# Designing a minibinder for a Desulfovibrio Rrf2 regulator

Our target is an Rrf2 family transcriptional regulator from Desulfovibrio.

Here is its sequence: MKLSARARYAVRLLLVLAEHAEHTDIVNTTTLSAHTGVSVQFIEQIIRPLKQEGMVVSTRGVMGGHALGRDAASITLGDVVRAIEGPIDLIPCCDESVAEECPRHENCPTRPAWLHISRVLEREMDAITLADLLTSPASLPDRHAAPPMGRARSASRHLSLVPRYD

And here is the starting minibinder: SEESEEERRERLRRRMKENIAKMLRETEALMEEYKDDEAAYVQLVALRNALAKLQREADEISVEEFYRRLKRIVDKYNAVVKKLQ

Structure prediction before any mutation:
Amino acid sequence: MKLSARARYAVRLLLVLAEHAEHTDIVNTTTLSAHTGVSVQFIEQIIRPLKQEGMVVSTRGVMGGHALGRDAASITLGDVVRAIEGPIDLIPCCDESVAEECPRHENCPTRPAWLHISRVLEREMDAITLADLLTSPASLPDRHAAPPMGRARSASRHLSLVPRYD
Amino acid sequence: SEESEEERRERLRRRMKENIAKMLRETEALMEEYKDDEAAYVQLVALRNALAKLQREADEISVEEFYRRLKRIVDKYNAVVKKLQ
Repeated sequence: MKLSARARYAVRLLLVLAEHAEHTDIVNTTTLSAHTGVSVQFIEQIIRPLKQEGMVVSTRGVMGGHALGRDAASITLGDVVRAIEGPIDLIPCCDESVAEECPRHENCPTRPAWLHISRVLEREMDAITLADLLTSPASLPDRHAAPPMGRARSASRHLSLVPRYD
Repeated sequence: SEESEEERRERLRRRMKENIAKMLRETEALMEEYKDDEAAYVQLVALRNALAKLQREADEISVEEFYRRLKRIVDKYNAVVKKLQ
């Protein structure tokens, strides 16, 4: 199974939005085009199914743009692939309605194996979030063995956003 | 107070976490209230996502970095809420 260009660029687009989420930024289409390397028209084709599935929110106008629709930790590779490609199935007869048209449906010796492998693939894609990709861009699902935090800075200033120390 | 430096940092981190939890509840309530206002909703969703990310990372970053990121979000939240009124 090969992911389409649309699925690959959809993940890149969402990662750009996820990178901007820390700064509460709304990212316009021109900026998305520049960072993803895809045309504005192609972005519009990708954005539509992502919006339909709640992964992107958008607003129009001169100050318009796009943002993640929900937290990056709640969006998986499986979510993106399903929105863009449809069901994560290695063969057409993983779909029960397609399987029912097969003369050998009830006694097929191979369909159970392909269905099983398809579900394993889907489970693995659903284990990888956009948040995982941002913290470990070259690796598969993290193992909660994050590197030690960098050195804590010993700034002693009291923070104005927290009730002051009496 | 004879609070150690480590104890003071832990207390400040805990207080900032409580503020995030409160702001998340308030932001989510505003998201529901302004669900039909496209521009407001997108701004509120962006705030909710920034708060959620900071909440996840709260124990992995320094107190100073936590404060800087929370302050940016609080400033944006206040600006957005003012526009809704």

Every structure and binding outcome that follows is a computational prediction, and none has been measured.

## Candidate 1: R9K, E38H and A46L

Together, R9K, E38H and A46L strengthen predicted binding. On binder helix 2, A46 touches only target T24, whereas the larger leucine also reaches D25 and I26. H38 trades glutamate's hydrogen bonds with target T59 and the R60 backbone for a bond to the S58 backbone. On helix 1, K9 newly grazes target S156.

The broader leucine packing plausibly helps, but the pose shifts and no swap is tested alone. This becomes the current lead.

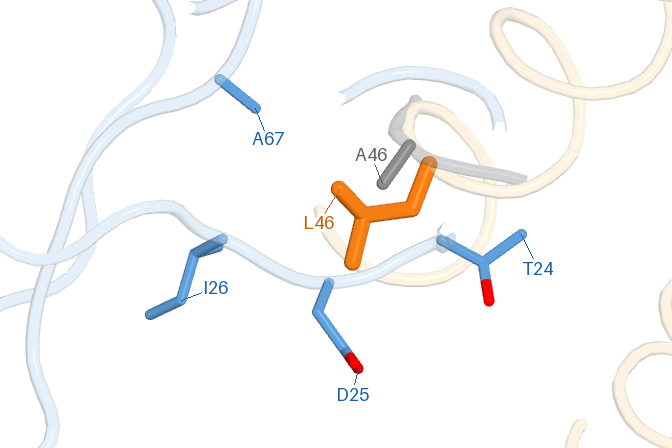
A46L beside target T24, D25, I26 and A67, with the old side chain gray, the new one orange and target residues blue. These views use one predicted model apiece and draw its polar contacts as dashes; the discussion ignores those that don't recur across predictions.

## Candidate 2: R56V and V74I

For modelled complex formation, R56V and V74I mean a large loss. In the current lead, R56 on helix 2 forms a salt bridge with target D71 and rests against A73 and A131, while V74 on helix 3 meets target P163. The variant cannot be placed reliably, so its contacts are unknown. Valine cannot form a salt bridge, which makes it the likelier culprit. We keep neither swap.

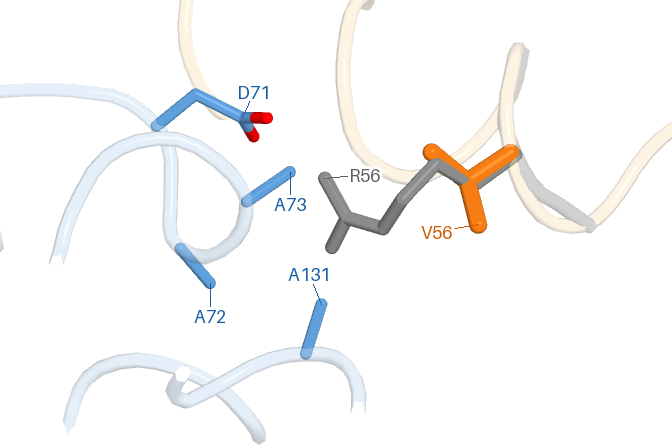
R56V, overlaid on the earlier pose, near target D71, A72, A73 and A131.

## Candidate 3: R48K and R69N

With R48K and R69N, predicted affinity falls far below the current lead's. Binder R48, on helix 2, hydrogen-bonds to the target's G69 backbone, and binder R69, on helix 3, pairs with target E22. Lysine has less reach than arginine, and asparagine has no charge. Either could matter, but no dependable pose emerges to tell us. Both arginines stay.

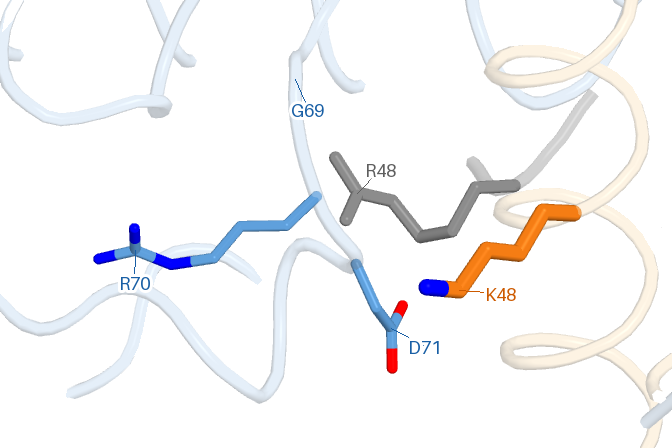
R48K beside target G69, R70 and D71.

## Candidate 4: L47I and Y77A

The L47I and Y77A variant's engagement with the target is expected to remain steady. On helix 2, isoleucine settles against target T24, which leucine only brushes. On helix 3, alanine gives up the tyrosine's contact with target Y165. The pose shifts, and these changes may cancel or may each matter little. The current lead stands.

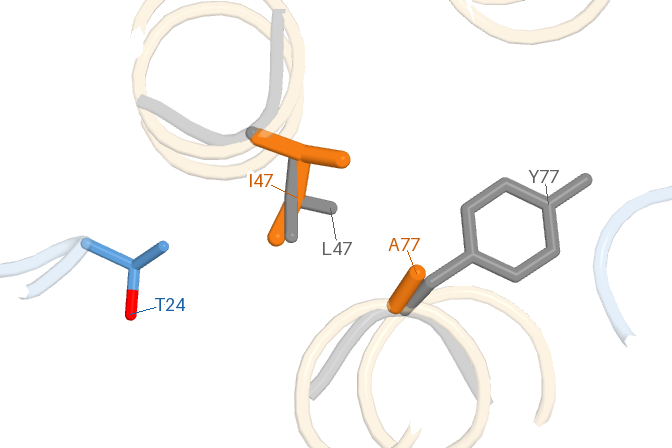
Y77A and L47I with target T24, the old binder overlaid on the new pose.

## Candidate 5: A39E and E60M

The computed consequence of A39E and E60M is stronger binding. Both sit on binder helix 2, and neither holds a steady target contact before or after, so the contacts don't explain the gain. In effect, the pair moves a negative charge from one end of the helix to the other. Both swaps join the current lead.

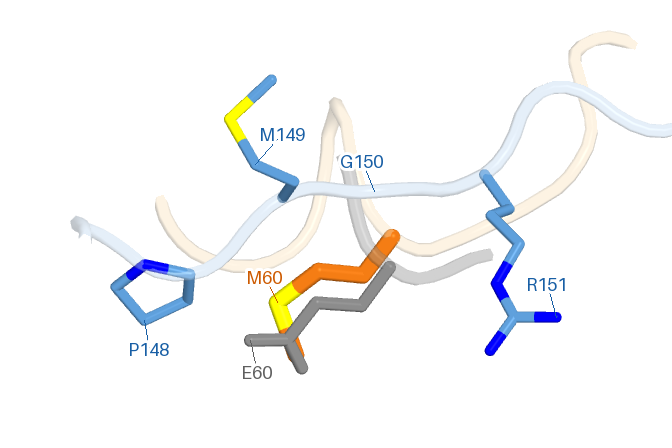
E60M with target P148, M149, G150 and R151.

## Candidate 6: M60Q and R69K

M60Q and R69K bring a predicted loss in complex formation. Binder position 60 still has no lasting contact, and lysine at 69 keeps the salt bridge to target E22, so no broken contact accounts for this. Perhaps arginine's broad charged group suits that glutamate better, or methionine contributes indirectly. We discard both swaps.

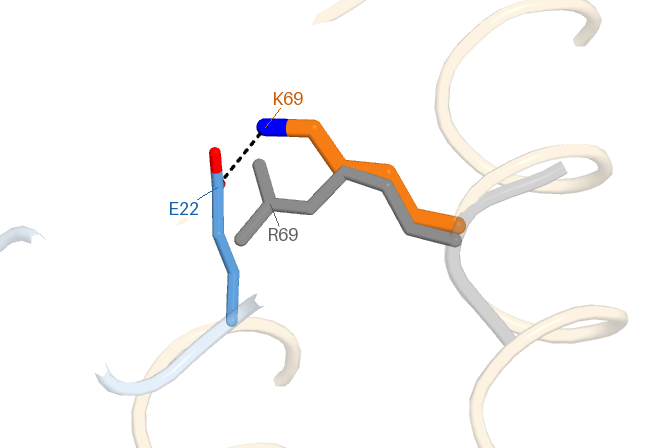
R69K beside target E22.

## Candidate 7: K53H, I61L and K76H

Modelled affinity is greatly diminished with K53H, I61L and K76H. On helix 2, K53 lies against target E19 and forms a salt bridge with E22. Histidine, shorter and mostly neutral, merely touches E22. Binder loop position 61 stays out of contact, while H76 on helix 3 gains a hydrogen bond to target T24 in a shifted pose. The lost charge pair is a reasonable suspect, and the current lead is unchanged.

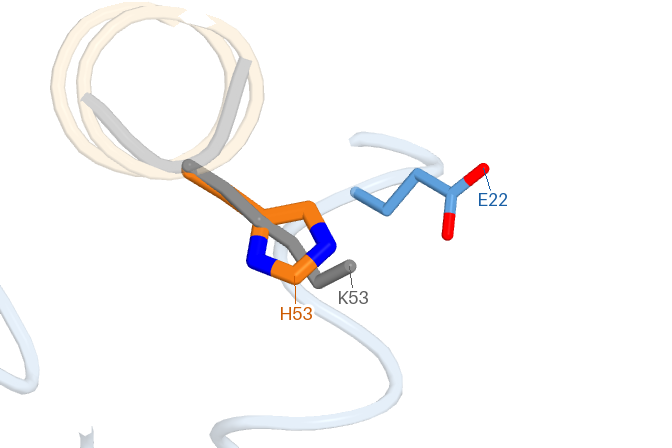
K53H beside target E22, the old binder overlaid on the new pose.

## Candidate 8: R56A and V63T

With R56A and V63T, engagement is predicted to fade sharply. Alanine loses the arginine's salt bridge to target D71 and its contact with A131. On helix 3, T63 loses valine's faint touch on target L159. The binder also moves, breaking the bridge between its K53 and target E22. Suspicion again falls on losing R56, and we keep neither swap.

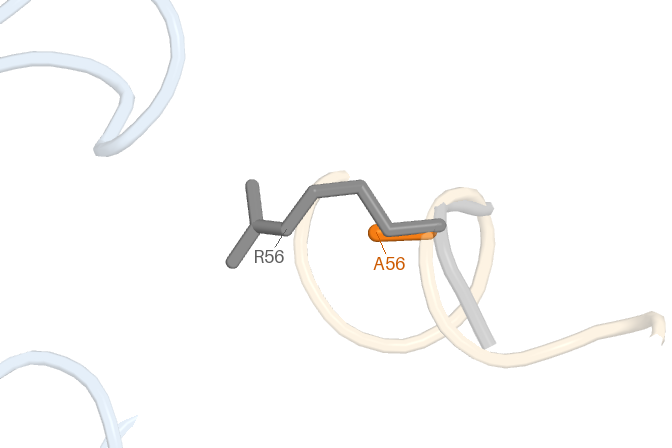
R56A, the old binder overlaid on the new pose, with no target residue near enough to draw.

## Candidate 9: R8Y and L47A

R8Y and L47A greatly weaken computed binding. On helix 1, R8 hydrogen-bonds to the target's S156 backbone, whereas tyrosine finds no steady partner. On helix 2, alanine loses leucine's light contact with target T24. As the pose shifts, binder K53 and R72 lose their polar links to target E22, so some of the damage may be indirect. The current lead stays.

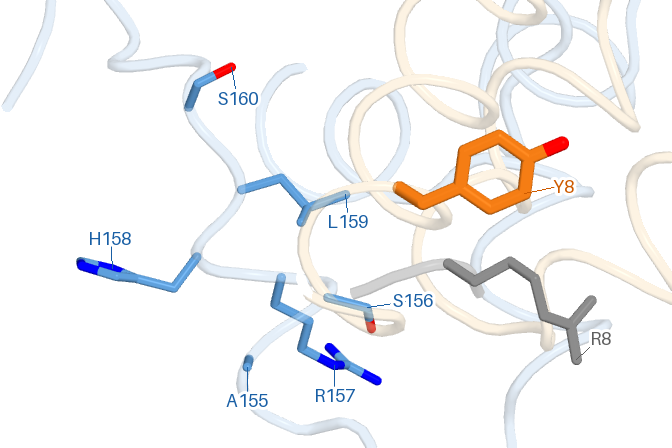
R8Y alongside the target stretch from A155 to S160.

## Candidate 10: R15Y, E26P and L46R

For R15Y, E26P and L46R, the prediction is a large loss in complex formation. On helix 1 of the current lead, R15 has no stable contact and E26 only skims target Y165, but proline could disrupt the helix itself. Arginine at 46 puts a charge where leucine fits against target T24, D25 and I26. Without a trustworthy pose, both explanations remain guesses. None of these swaps carries forward.

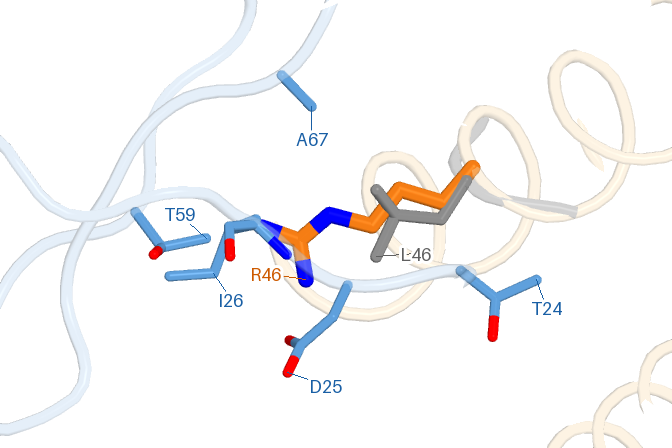
L46R, overlaid on the earlier pose, among target T24, D25, I26, T59 and A67.

## Candidate 11: Y67R and Y77R

With Y67R and Y77R, the current lead's predicted affinity is retained. On helix 3, Y67 lies against target L159, L161 and V162, and Y77 against target Y165. Neither arginine keeps a steady contact in the shifted pose, which suggests that this aromatic packing against the target's tail contributes little. With nothing gained, the tyrosines stay.

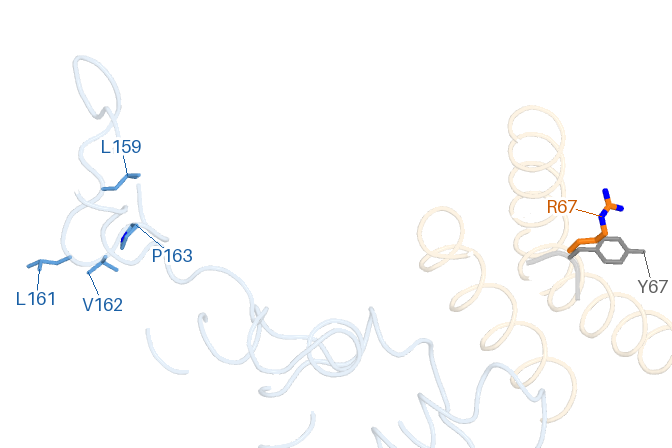
Y67R near target L159, L161, V162 and P163.

## Candidate 12: Q55R and E65R

The Q55R and E65R variant's engagement is expected to intensify. Neither position 55 on helix 2 nor position 65 on helix 3 holds a steady contact before or after, so direct contacts offer no explanation. The pose shifts, and the added positive charge might suit acidic target residues such as E22 and D71 from a distance. This becomes the current lead.

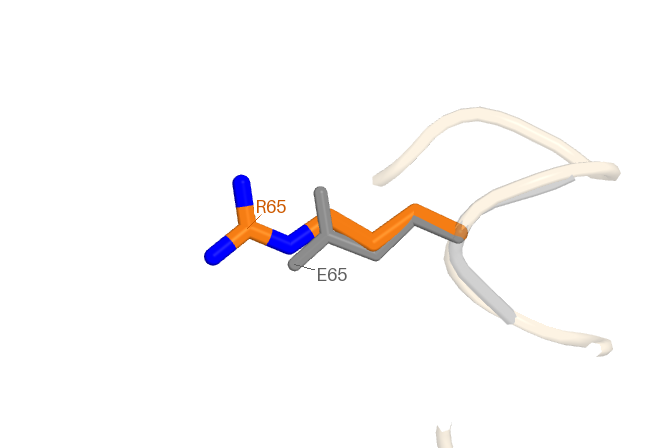
E65R, the old binder overlaid on the new pose, with no target residue within drawing range.

## Candidate 13: A29V and R56M

The modelled consequence of A29V and R56M is much weaker binding. Position 29, on helix 1, stays clear of the target. In a shifted pose, M56 nestles against target A131, L134 and T135, but the salt bridge to D71 is gone. Extra hydrophobic contact apparently cannot replace that charge pair. We keep the current lead.

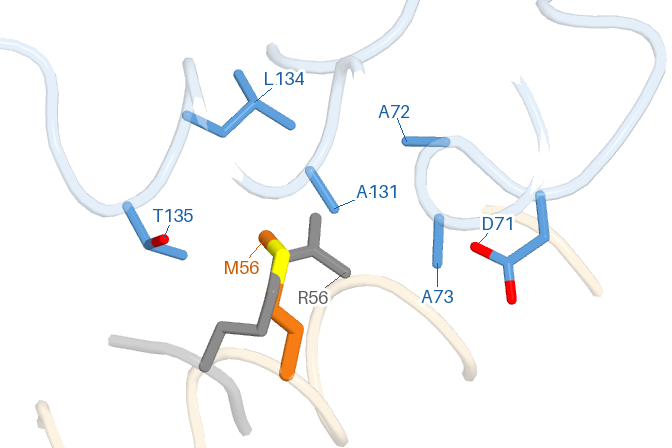
R56M among target D71, A72, A73, A131, L134 and T135.

## Candidate 14: N19F, E26D and L46Y

N19F, E26D and L46Y cost a great deal in predicted complex formation. On helix 1, N19 hydrogen-bonds to the target's L161 backbone, which a phenylalanine side chain cannot do, while E26 only brushes target A155, S156 and L159. Tyrosine at 46 may be too bulky for leucine's place beside target T24 to I26. No reliable pose is available to check this, and we drop all three.

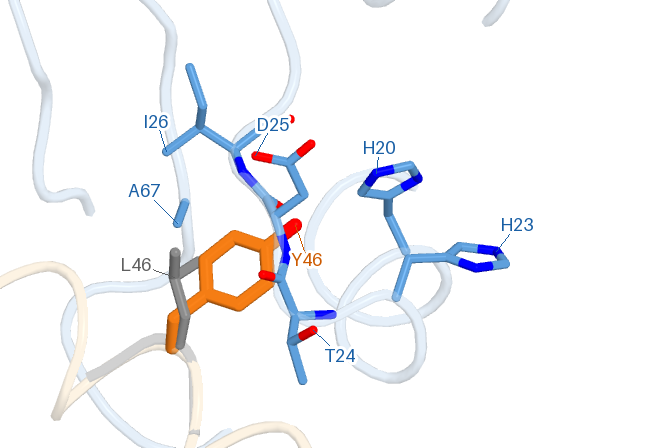
L46Y, overlaid on the earlier pose, near target H20, H23, T24, D25, I26 and A67.

## Candidate 15: L46R, R48Y and M60Q

Computed affinity drops steeply with L46R, R48Y and M60Q. All lie on helix 2. They replace the leucine against target T24 to I26, the arginine bonded to the target's G69 backbone, and a methionine that now grazes target T135. The variant's placement is uncertain, and each position has featured in an earlier loss, so we cannot single one out. The current lead holds.

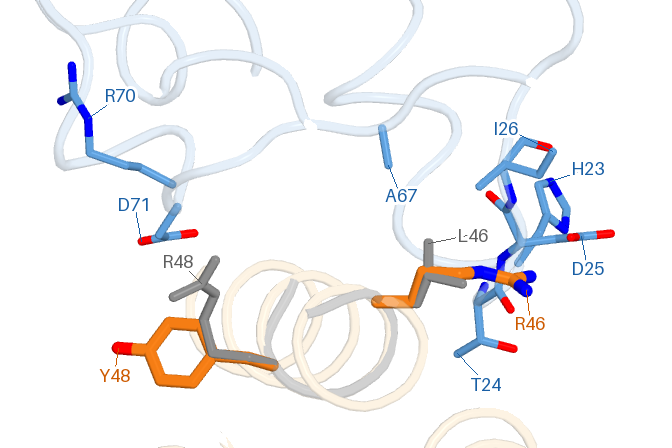
L46R and R48Y, overlaid on the earlier pose, with target H23 to I26, A67, R70 and D71.

## Candidate 16: E26D and L70I

With E26D and L70I, predicted engagement stays about level. The pose shifts, and D26 on helix 1 exchanges glutamate's glancing contacts for a hydrogen bond to target Y165. On helix 3, I70 rests on target P163, whereas leucine just reaches V162. These conservative swaps seem tolerated, hinting that E26D is not the main problem in candidate 14. Neither is adopted.

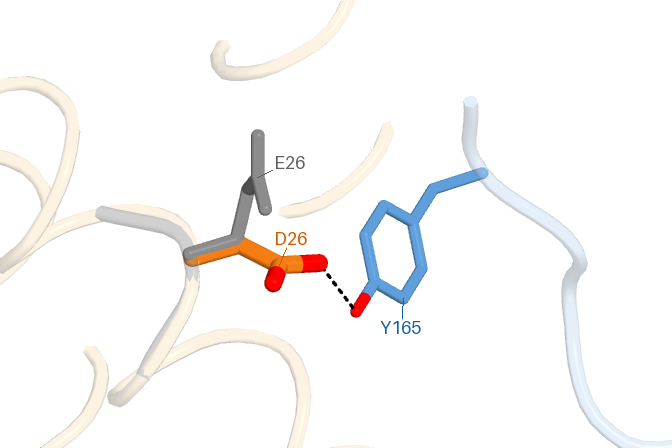
E26D beside target Y165, the old binder overlaid on the new pose.

## Candidate 17: L70F and K76M

L70F and K76M are predicted to weaken binding severely. Both sit on helix 3. Phenylalanine loses leucine's slight contact with target V162, and methionine lies against target T24 without lysine's hydrogen bond to its backbone. The pose shifts too. The missing bond or charge may matter, or the ring may crowd the binder's own helices. We keep neither swap.

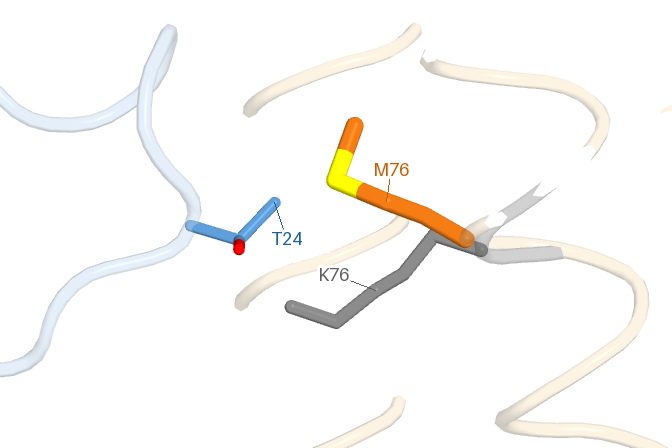
K76M beside target T24.

## Candidate 18: N19Y, A50Q and R56Y

For modelled complex formation, N19Y, A50Q and R56Y mean a large loss. The tyrosines replace binder residues that bond to the target's L161 backbone and pair with its D71. On helix 2, glutamine adds bulk where A50 skims target A21, E22 and T24. No convincing pose emerges, though the result matches every other replacement of R56. The current lead stands.

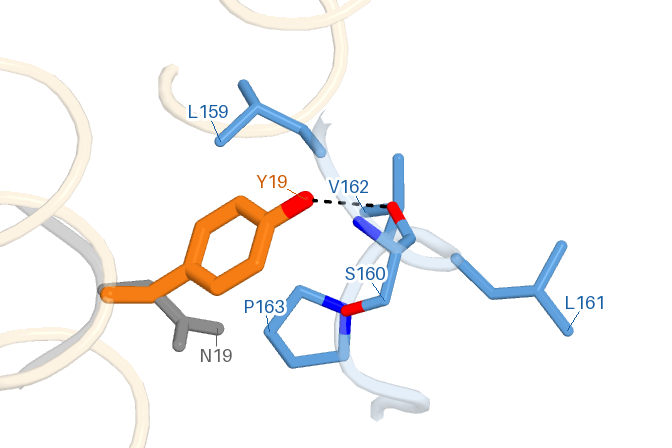
N19Y alongside the target stretch from L159 to P163.

## The final design and what this target wants

The best design is candidate 12, which carries R9K, E38H, A39E, A46L, Q55R, E60M and E65R and is predicted to bind far better than the start.

Its sequence is: SEESEEERKERLRRRMKENIAKMLRETEALMEEYKDDHEAYVQLVLLRNALAKLRREADMISVERFYRRLKRIVDKYNAVVKKLQ

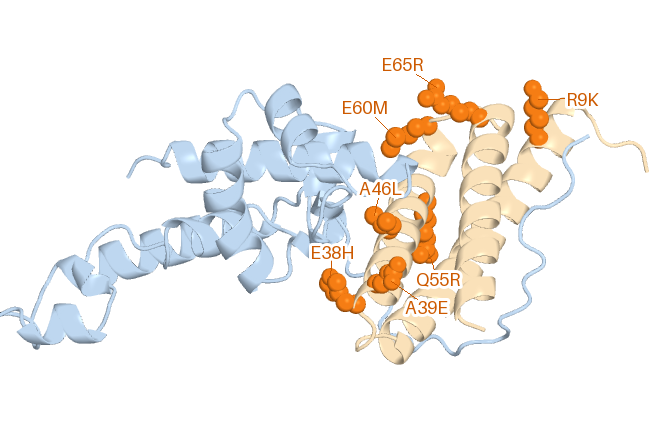
The whole final complex, with the target pale blue, the binder pale orange and side chains that differ from the start as orange spheres.

The predictions favor an interface built on binder helix 2, with positive side chains facing the target's acidic residues. Because swaps always come in groups, each preference is an inference. The best supported is arginine at 56, opposite target D71: every candidate with valine, alanine, methionine or tyrosine there fares far worse. Opposite target E22, the predictions favor lysine at 53 and arginine at 69.

They also favor a medium-sized hydrophobic side chain, leucine, at 46 against target T24 to I26, and hydrogen-bond donors facing the target's backbone: binder N19 to target L161, binder R48 to target G69, and binder K76 to target T24. Binder H38 and N49 make similar bonds to target S58 and L68, though N49 is never varied. The binder's tyrosines at 67 and 77 look more dispensable.

What the predictions suggest avoiding is removing those positive charges, putting arginine or tyrosine at 46, replacing the backbone-binding residues at 19, 48 and 76 with aromatic or nonpolar ones, and placing proline within helix 1.